# Side-chain swaps in a minibinder against a Vibrio tail assembly protein

The binder covered a mostly helical surface of a Vibrio tail assembly protein G domain-containing protein, where hydrophobic side chains lay among charged and polar ones. Every structure and binding verdict here came from computation rather than experiment.

Target sequence: MYLHTLPISVGSKTFVLSEFTALDRLRDLEYTVEQPEEEVLGDNASDKEKMAYGLRREQIILDQVTHSIALSLVHQHRSDDNNVHEYAHVLELQNTVKAQWPNRKVNEAYELLKKLNDPKFEPEEESEPKEPQDPPTPEKS

Starting binder: MSDLKEELESLASKYKGLMKKLKKAEDDGDDDGIFSLWFELRDVRMQFWRLFVFIFFSDENKDLLKLFFKIIQ

In silico complex, binder last:
Amino acid sequence: MYLHTLPISVGSKTFVLSEFTALDRLRDLEYTVEQPEEEVLGDNASDKEKMAYGLRREQIILDQVTHSIALSLVHQHRSDDNNVHEYAHVLELQNTVKAQWPNRKVNEAYELLKKLNDPKFEPEEESEPKEPQDPPTPEKS
Amino acid sequence: MSDLKEELESLASKYKGLMKKLKKAEDDGDDDGIFSLWFELRDVRMQFWRLFVFIFFSDENKDLLKLFFKIIQ
Repeated sequence: MYLHTLPISVGSKTFVLSEFTALDRLRDLEYTVEQPEEEVLGDNASDKEKMAYGLRREQIILDQVTHSIALSLVHQHRSDDNNVHEYAHVLELQNTVKAQWPNRKVNEAYELLKKLNDPKFEPEEESEPKEPQDPPTPEKS
Repeated sequence: MSDLKEELESLASKYKGLMKKLKKAEDDGDDDGIFSLWFELRDVRMQFWRLFVFIFFSDENKDLLKLFFKIIQ
């Protein structure tokens, strides 16, 4: 696989984020377009209504960000060549990231995705490939 | 309490700069650059909405909310 990668540690586990394939890019954009976005907040909205509006907007962004992280994580395969056609696995990873990763790690992962998909990204001497051992598995305790 | 106004203005300045870069990448037909800038813009939007909760509980939330909604238009 010729995708650039960067590691991220979440708790005691290490995951591997990959640059997007052309298909990942399309799925990311399609997901974004399909998100609900058009709510009109009335000028006389109560404080409770304003907070609810803000939380829904934050949820929309969190869904987009974690979907992007999941698209990247799904490439972490060693024993099977990628079966990235299984989009249901991406959605399952997205739910795991939302449920189990602290916000600090979601932010860190997204910063790494920005680097990976920057056309000026330079994999220096520090980006020697880490041998992925197993694909990331959601931990359900 | 941190200075939420300075954070909003910093994010607004960053957003404006990214939009200028996006326009240039679009004019140049730089597809990889356009997509990279989408990641950066989404990150700035995420930080705006995460600040929303803190603004809402601020003592000066009326002024900060007006600024917030003016920035995101």

The 73-residue binder met this surface mainly through its second helix. Each trial was compared with the baseline, the best design up to that point. All swaps were in the binder.

## 1. Lysine 14 to arginine

Lys14, in the first helix, sat near the like charge of target Lys114. Predicted binding was essentially unchanged, and the swap was dropped. Arginine preserved that positive pairing, while binder Glu40 gained a salt bridge to Lys114.

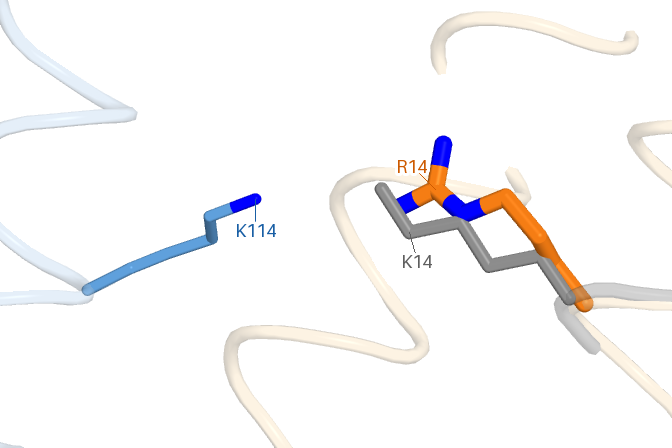
Lysine 14 to arginine near target Lys114, with the old side chain gray, the new one orange and the target blue. The close-ups each come from a single predicted structure, whose polar contacts are dashed; the text counts only contacts that most of the models share.

## 2. Glycine 33 to aspartate

Gly33, in the second helix, had no steady target contact. The variant was about as likely to bind, by the model, and was not kept. Aspartate found no partner either, although binder Arg45 now touched target Ile61.

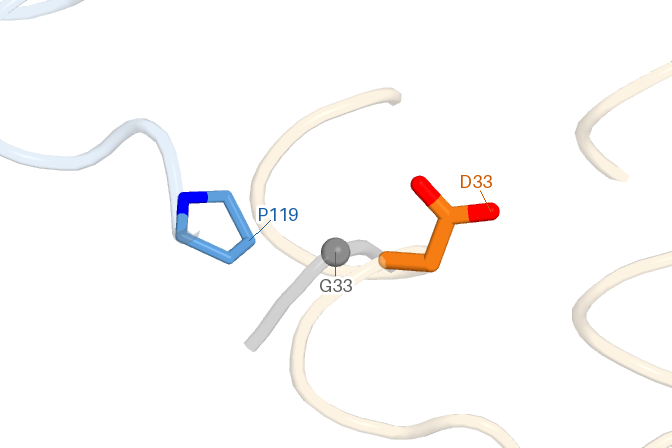
Glycine 33 to aspartate, with target Pro119.

## 3. Phenylalanine 35 to tyrosine

Phe35 rested against target Phe20 and Arg25. The swap gave a comparable predicted binder, so phenylalanine stayed. Tyrosine kept those contacts, reached target Leu29 and hydrogen-bonded to Asp28. The new bond may only have repaid the cost of taking a hydroxyl out of water.

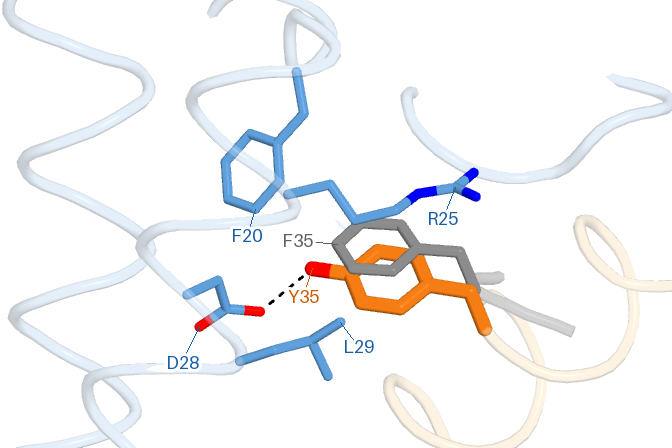
Phenylalanine 35 to tyrosine, with target Phe20, Arg25, Asp28 and Leu29.

## 4. Tryptophan 38 to tyrosine

Trp38 only grazed target Tyr110. Expected binding strength held level, and the baseline stood. Tyrosine leaned on target Leu29 and binder Glu40 paired with Lys114, but binder Arg42 lost its hydrogen bond to Tyr110. These changes may have cancelled out.

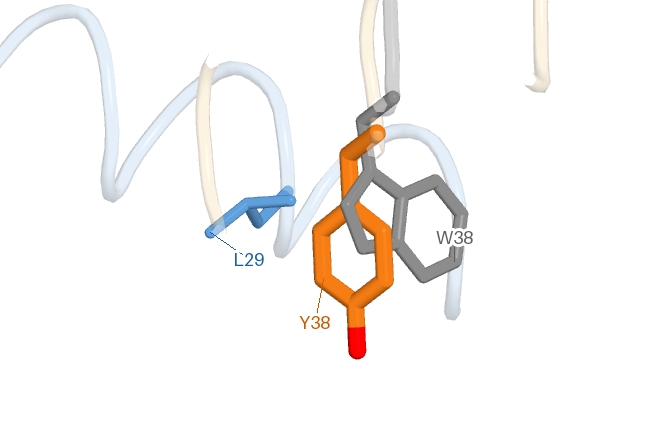
Tryptophan 38 to tyrosine, with target Leu29.

## 5. Lysine 14 to histidine

This swap replaced the positive charge near target Lys114 with a mostly neutral ring. Predicted binding stayed about the same, and lysine remained. Histidine made no steady target contact, suggesting that the like-charge pairing had cost little.

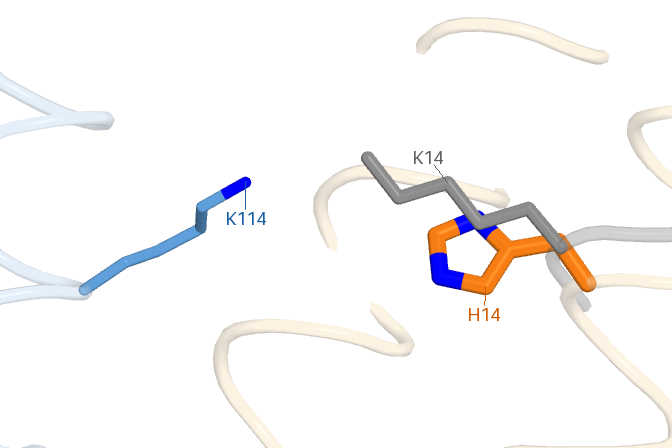
Lysine 14 to histidine, with target Lys114.

## 6. Phenylalanine 39 to methionine

Phe39 lay against target Phe20, Tyr110, Leu113, Lys114 and Asn117, with a backbone hydrogen bond to Tyr110. The variant was expected to be a stronger binder and became the baseline.

Methionine kept all of these except Phe20. Elsewhere, binder Phe35 reached target Asp28, Glu40 formed a salt bridge with Lys114, and Arg45 touched Ile61. A flexible hydrophobic chain may have fitted this site better than a rigid ring, letting the helix settle.

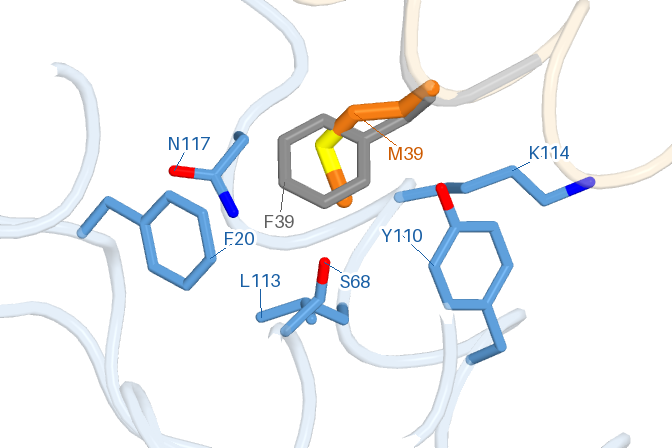
Phenylalanine 39 to methionine, with target Phe20, Ser68, Tyr110, Leu113, Lys114 and Asn117.

## 7. Aspartate 43 to asparagine and methionine 46 to leucine

Asp43 touched target Tyr110 and formed a salt bridge with Lys114, though it also sat near the like-charged Glu111. Met46 contacted target Ile61 and Val65. Together the swaps reduced predicted binding, and the pair was discarded.

Asn43 stayed on Tyr110 and hydrogen-bonded to Glu111 but lost Lys114, while Leu46 added Leu62. Binder Arg50 gained a salt bridge to Glu58, whereas Arg45, Phe52 and Phe69 lost packing contacts. Losing the Lys114 pairing was a plausible cost, but this trial alone could not separate the swaps.

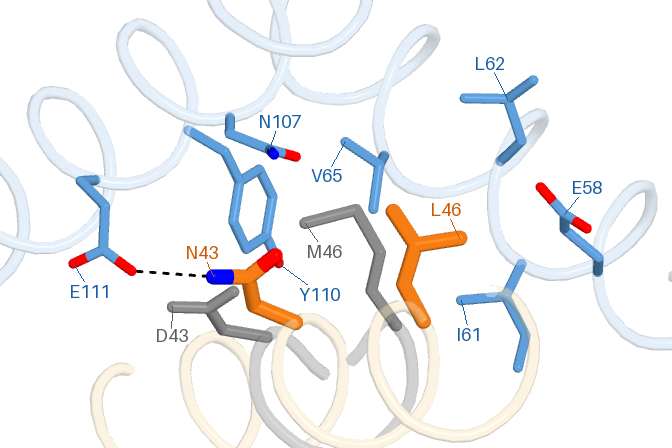
Aspartate 43 to asparagine and methionine 46 to leucine, with target Glu58, Ile61, Leu62, Val65, Asn107, Tyr110 and Glu111.

## 8. Arginine 50 to proline

Arg50 hydrogen-bonded to target Asn103 and Asn107. The result was a poorer predicted binder, so arginine stayed. Proline made no steady contact, and binder Trp49 lost target Arg57, although Phe35 and Met46 gained contacts. Proline lacks the backbone hydrogen that helices rely on, so distortion may have mattered as much as the missing side chain.

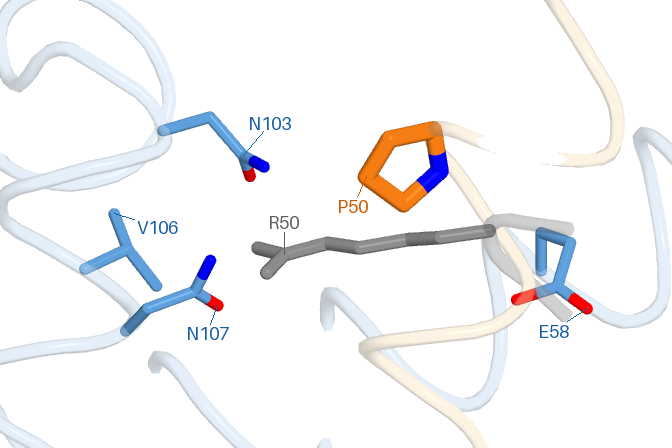
Arginine 50 to proline, with target Glu58, Asn103, Val106 and Asn107.

## 9. Methionine 39 to serine and valine 53 to histidine

Met39 nestled against target Tyr110, Leu113, Lys114 and Asn117, while Val53 just brushed Glu58. This variant was far less likely to bind, by the model, and was set aside. It could not be placed reliably on the target, so its contacts were unknown. Serine was probably too small and polar for the site methionine had filled, though histidine may also have contributed.

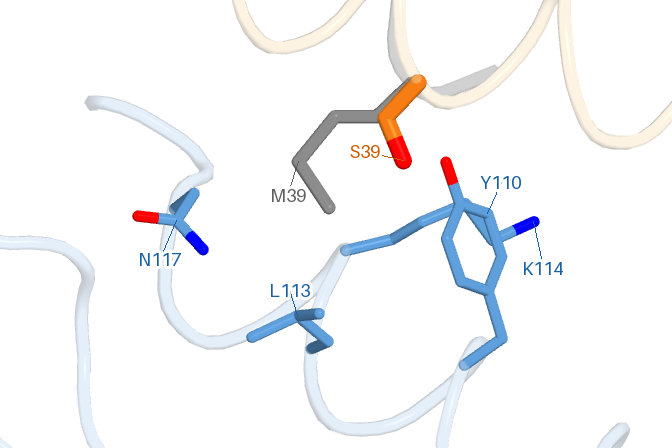
Methionine 39 to serine, laid onto the earlier design's pose, with target Tyr110, Leu113, Lys114 and Asn117.

## 10. Methionine 46 to leucine

Met46, which contacted target Ile61 and Val65, was now swapped alone. Predicted binding improved, and leucine was carried forward. It lay against Ile61 and Leu62, and binder Arg50 settled against Glu58, although Arg42 and Arg45 lost some packing. Branched leucine may have matched this aliphatic patch better. The result also pointed to asparagine 43 as the harmful swap in trial 7.

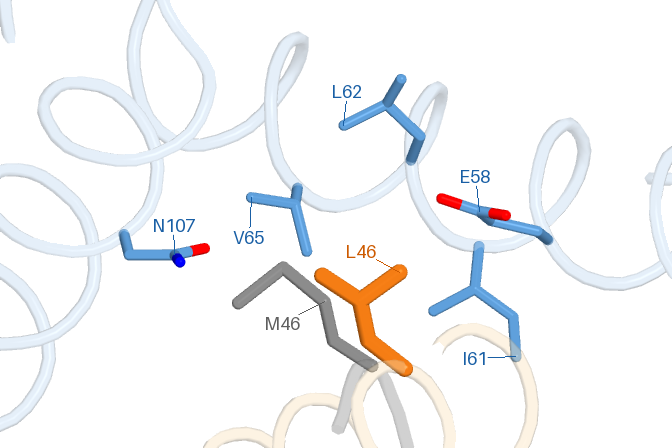
Methionine 46 to leucine, with target Glu58, Ile61, Leu62, Val65 and Asn107.

## 11. Arginine 42 to tryptophan and aspartate 43 to tyrosine

Arg42 formed a salt bridge with target Asp28 and hydrogen bonds with Thr32, Gln64, Ser68 and Tyr110. Asp43 paired with Lys114. A much weaker binder was expected from these swaps, and neither was kept.

Trp42 touched Thr32, Ile61 and Gln64 but made none of arginine's polar bonds. Tyr43 lay along Asn107, Tyr110 and Lys114 and hydrogen-bonded to Glu111. Aromatic bulk apparently could not replace the salt bridges, though each swap's share was unresolved.

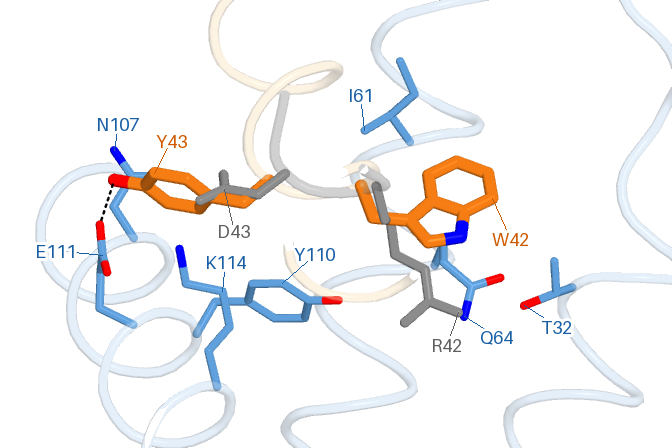
Arginine 42 to tryptophan and aspartate 43 to tyrosine, with target Thr32, Ile61, Gln64, Asn107, Tyr110, Glu111 and Lys114.

## 12. Arginine 42 to lysine

This swap preserved the charge facing target Asp28, amid Arg42's hydrogen-bond network. Predicted binding was reduced, and the baseline held. Lysine kept the salt bridge and the Ser68 bond but lost the bonds to Thr32, Gln64 and Tyr110. The site seemed to need arginine's broad guanidinium group, which donates hydrogen bonds in several directions.

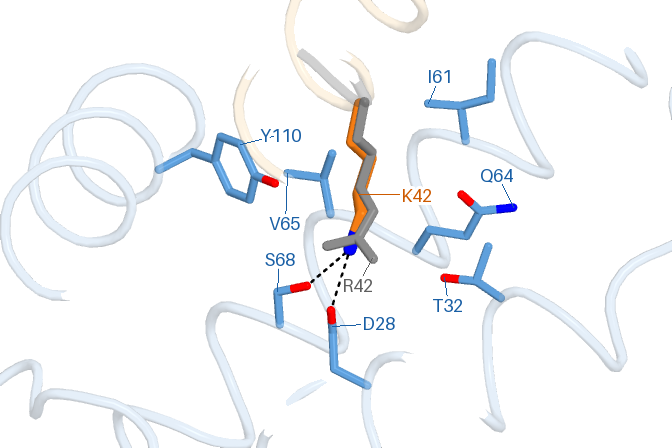
Arginine 42 to lysine, with target Asp28, Thr32, Ile61, Gln64, Val65, Ser68 and Tyr110.

## 13. Leucine 46 to alanine

Leu46 sat against target Ile61 and Leu62. Alanine made the design less likely to bind, by the model, so leucine stayed. The methyl group reached only Ile61, and binder Trp38, Arg42 and Arg50 lost some contacts. The hydrophobic patch was probably left underfilled.

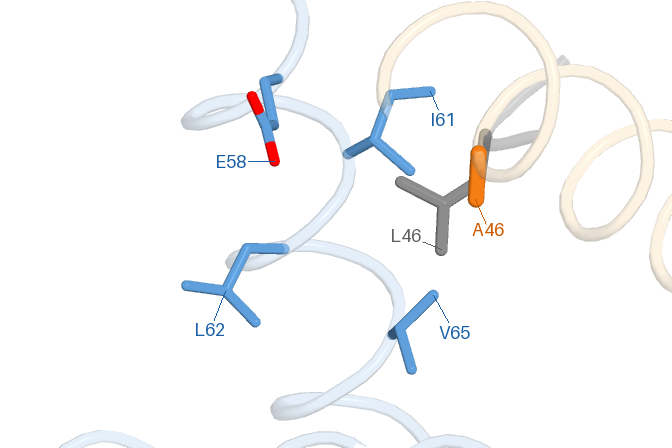
Leucine 46 to alanine, with target Glu58, Ile61, Leu62 and Val65.

## 14. Glycine 33 to isoleucine and isoleucine 34 to alanine

Gly33 skimmed target Pro119, and Ile34 had no steady target contact. The pair yielded a better predicted binder and became the baseline. Neither position gained contacts, and only binder Arg42 added packing, against Tyr110, so the interface offered little explanation. Both new residues favor helices more than those they replaced, which may have steadied the second helix, but neither was tested alone.

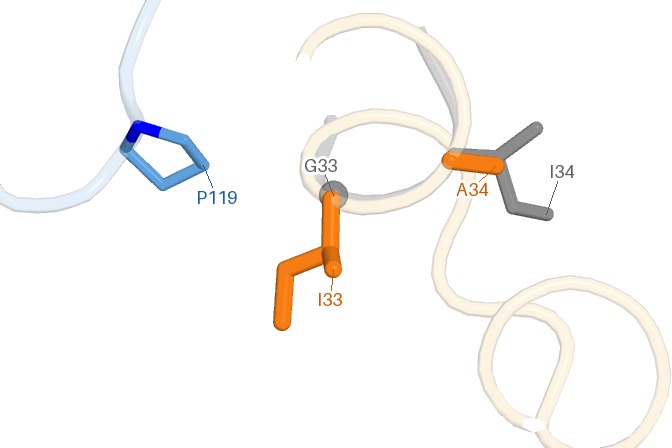
Glycine 33 to isoleucine and isoleucine 34 to alanine, with target Pro119.

## 15. Leucine 41 to tyrosine

The binder's Leu41 made no steady target contact. Predicted binding fell, and the swap was dropped. Tyrosine did not engage the target either. Binder Trp38 reached target Thr32, and Arg45 touched Ile61 but approached the like-charged Arg57. That repulsion, or crowding within the binder, may have been responsible.

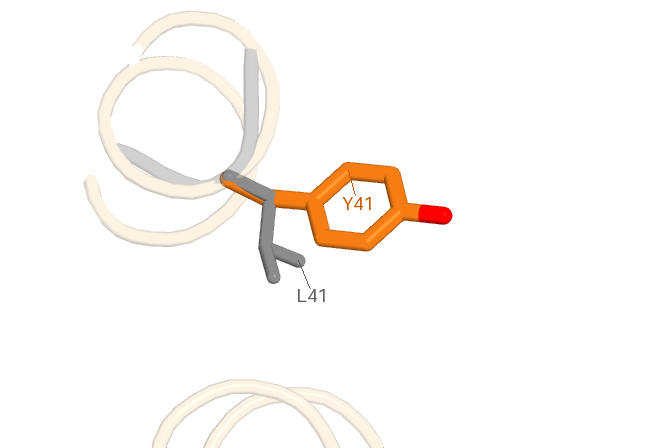
Leucine 41 to tyrosine, with no target residue close enough to be drawn.

## 16. Arginine 50 to glutamine and phenylalanine 56 to leucine

Arg50 formed a salt bridge with target Glu58 and hydrogen bonds with Asn103 and Asn107. Phe56 rested on target Asp47 and Met51. The variant was expected to bind about equally well and was not adopted.

Gln50 merely lay against Glu58, while Leu56 contacted target Lys50 and Met51. Unless the swaps offset each other, arginine's polar bonds were dispensable, which would fit proline having disturbed the helix in trial 8.

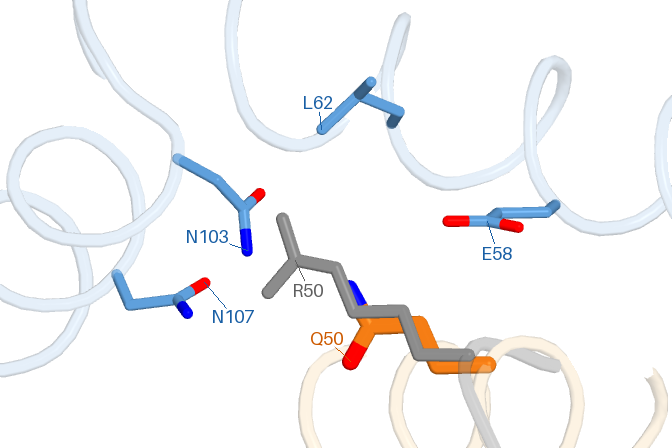
Arginine 50 to glutamine, with target Glu58, Leu62, Asn103 and Asn107.

## 17. Leucine 41 to tyrosine and tryptophan 49 to phenylalanine

Binder Leu41 lay clear of the target, whereas Trp49 spanned target Tyr53, Gly54, Arg57, Glu58 and Ile61. The combination was a poorer predicted binder and was discarded. The smaller Phe49 lost Tyr53 and Gly54, Tyr41 again found no partner, and binder Arg42 lost its packing against Tyr110. Because tyrosine 41 alone had reduced predicted binding, phenylalanine's own effect remained uncertain.

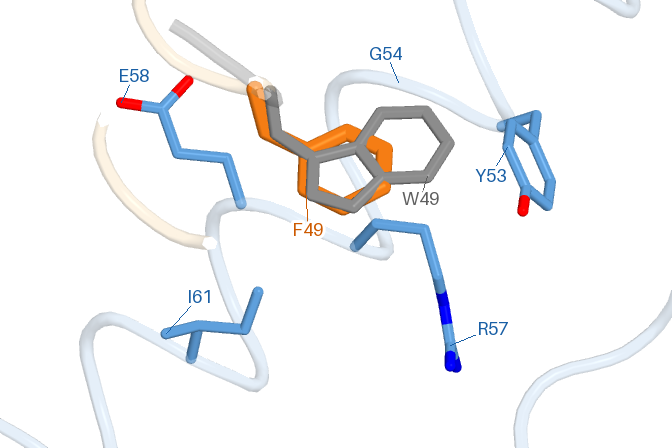
Tryptophan 49 to phenylalanine, with target Tyr53, Gly54, Arg57, Glu58 and Ile61.

## The final design and the target's preferences

The best design came from trial 14 and carried Ile33, Ala34, Met39 and Leu46. It was a far better predicted binder than the starting design, with a confidently modelled interface.

Final binder: MSDLKEELESLASKYKGLMKKLKKAEDDGDDDIAFSLWMELRDVRLQFWRLFVFIFFSDENKDLLKLFFKIIQ

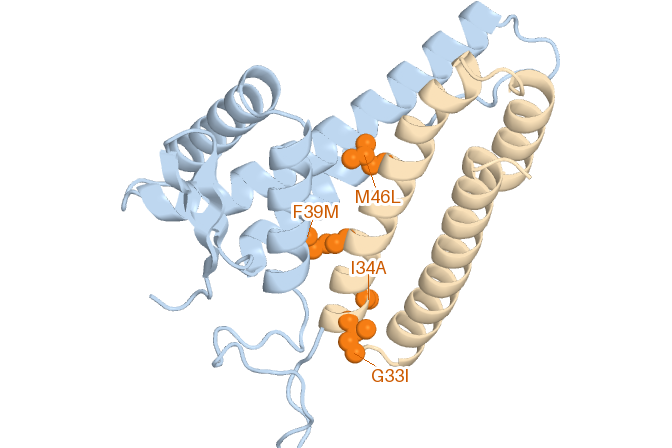
The final complex, with the target pale blue, the binder pale orange and side chains differing from the start as orange spheres.

The predictions favored an interface centered on the binder's second helix. They preferred flexible, hydrophobic methionine at position 39, against target Tyr110 and Leu113, and leucine at 46, beside Ile61. Between these, they favored arginine at 42 for target Asp28 and its polar neighbors, and aspartate at 43 for Lys114. Binder Asp32 and Glu40 added salt bridges to target Arg25 and Lys114, while the rings of Phe35, Trp49, Phe52, Phe56, Phe57 and Phe69 covered the flanks.

The predictions tolerated the swaps tried at binder positions 14, 35 and 38, and favored Ile33 and Ala34 as a pair. They argued against lysine at 42, loss of the charge at 43, alanine at 46, proline at 50 and tyrosine at 41. The combinations of serine 39 with histidine 53 and of aromatic rings at 42 and 43 were the least favored of all.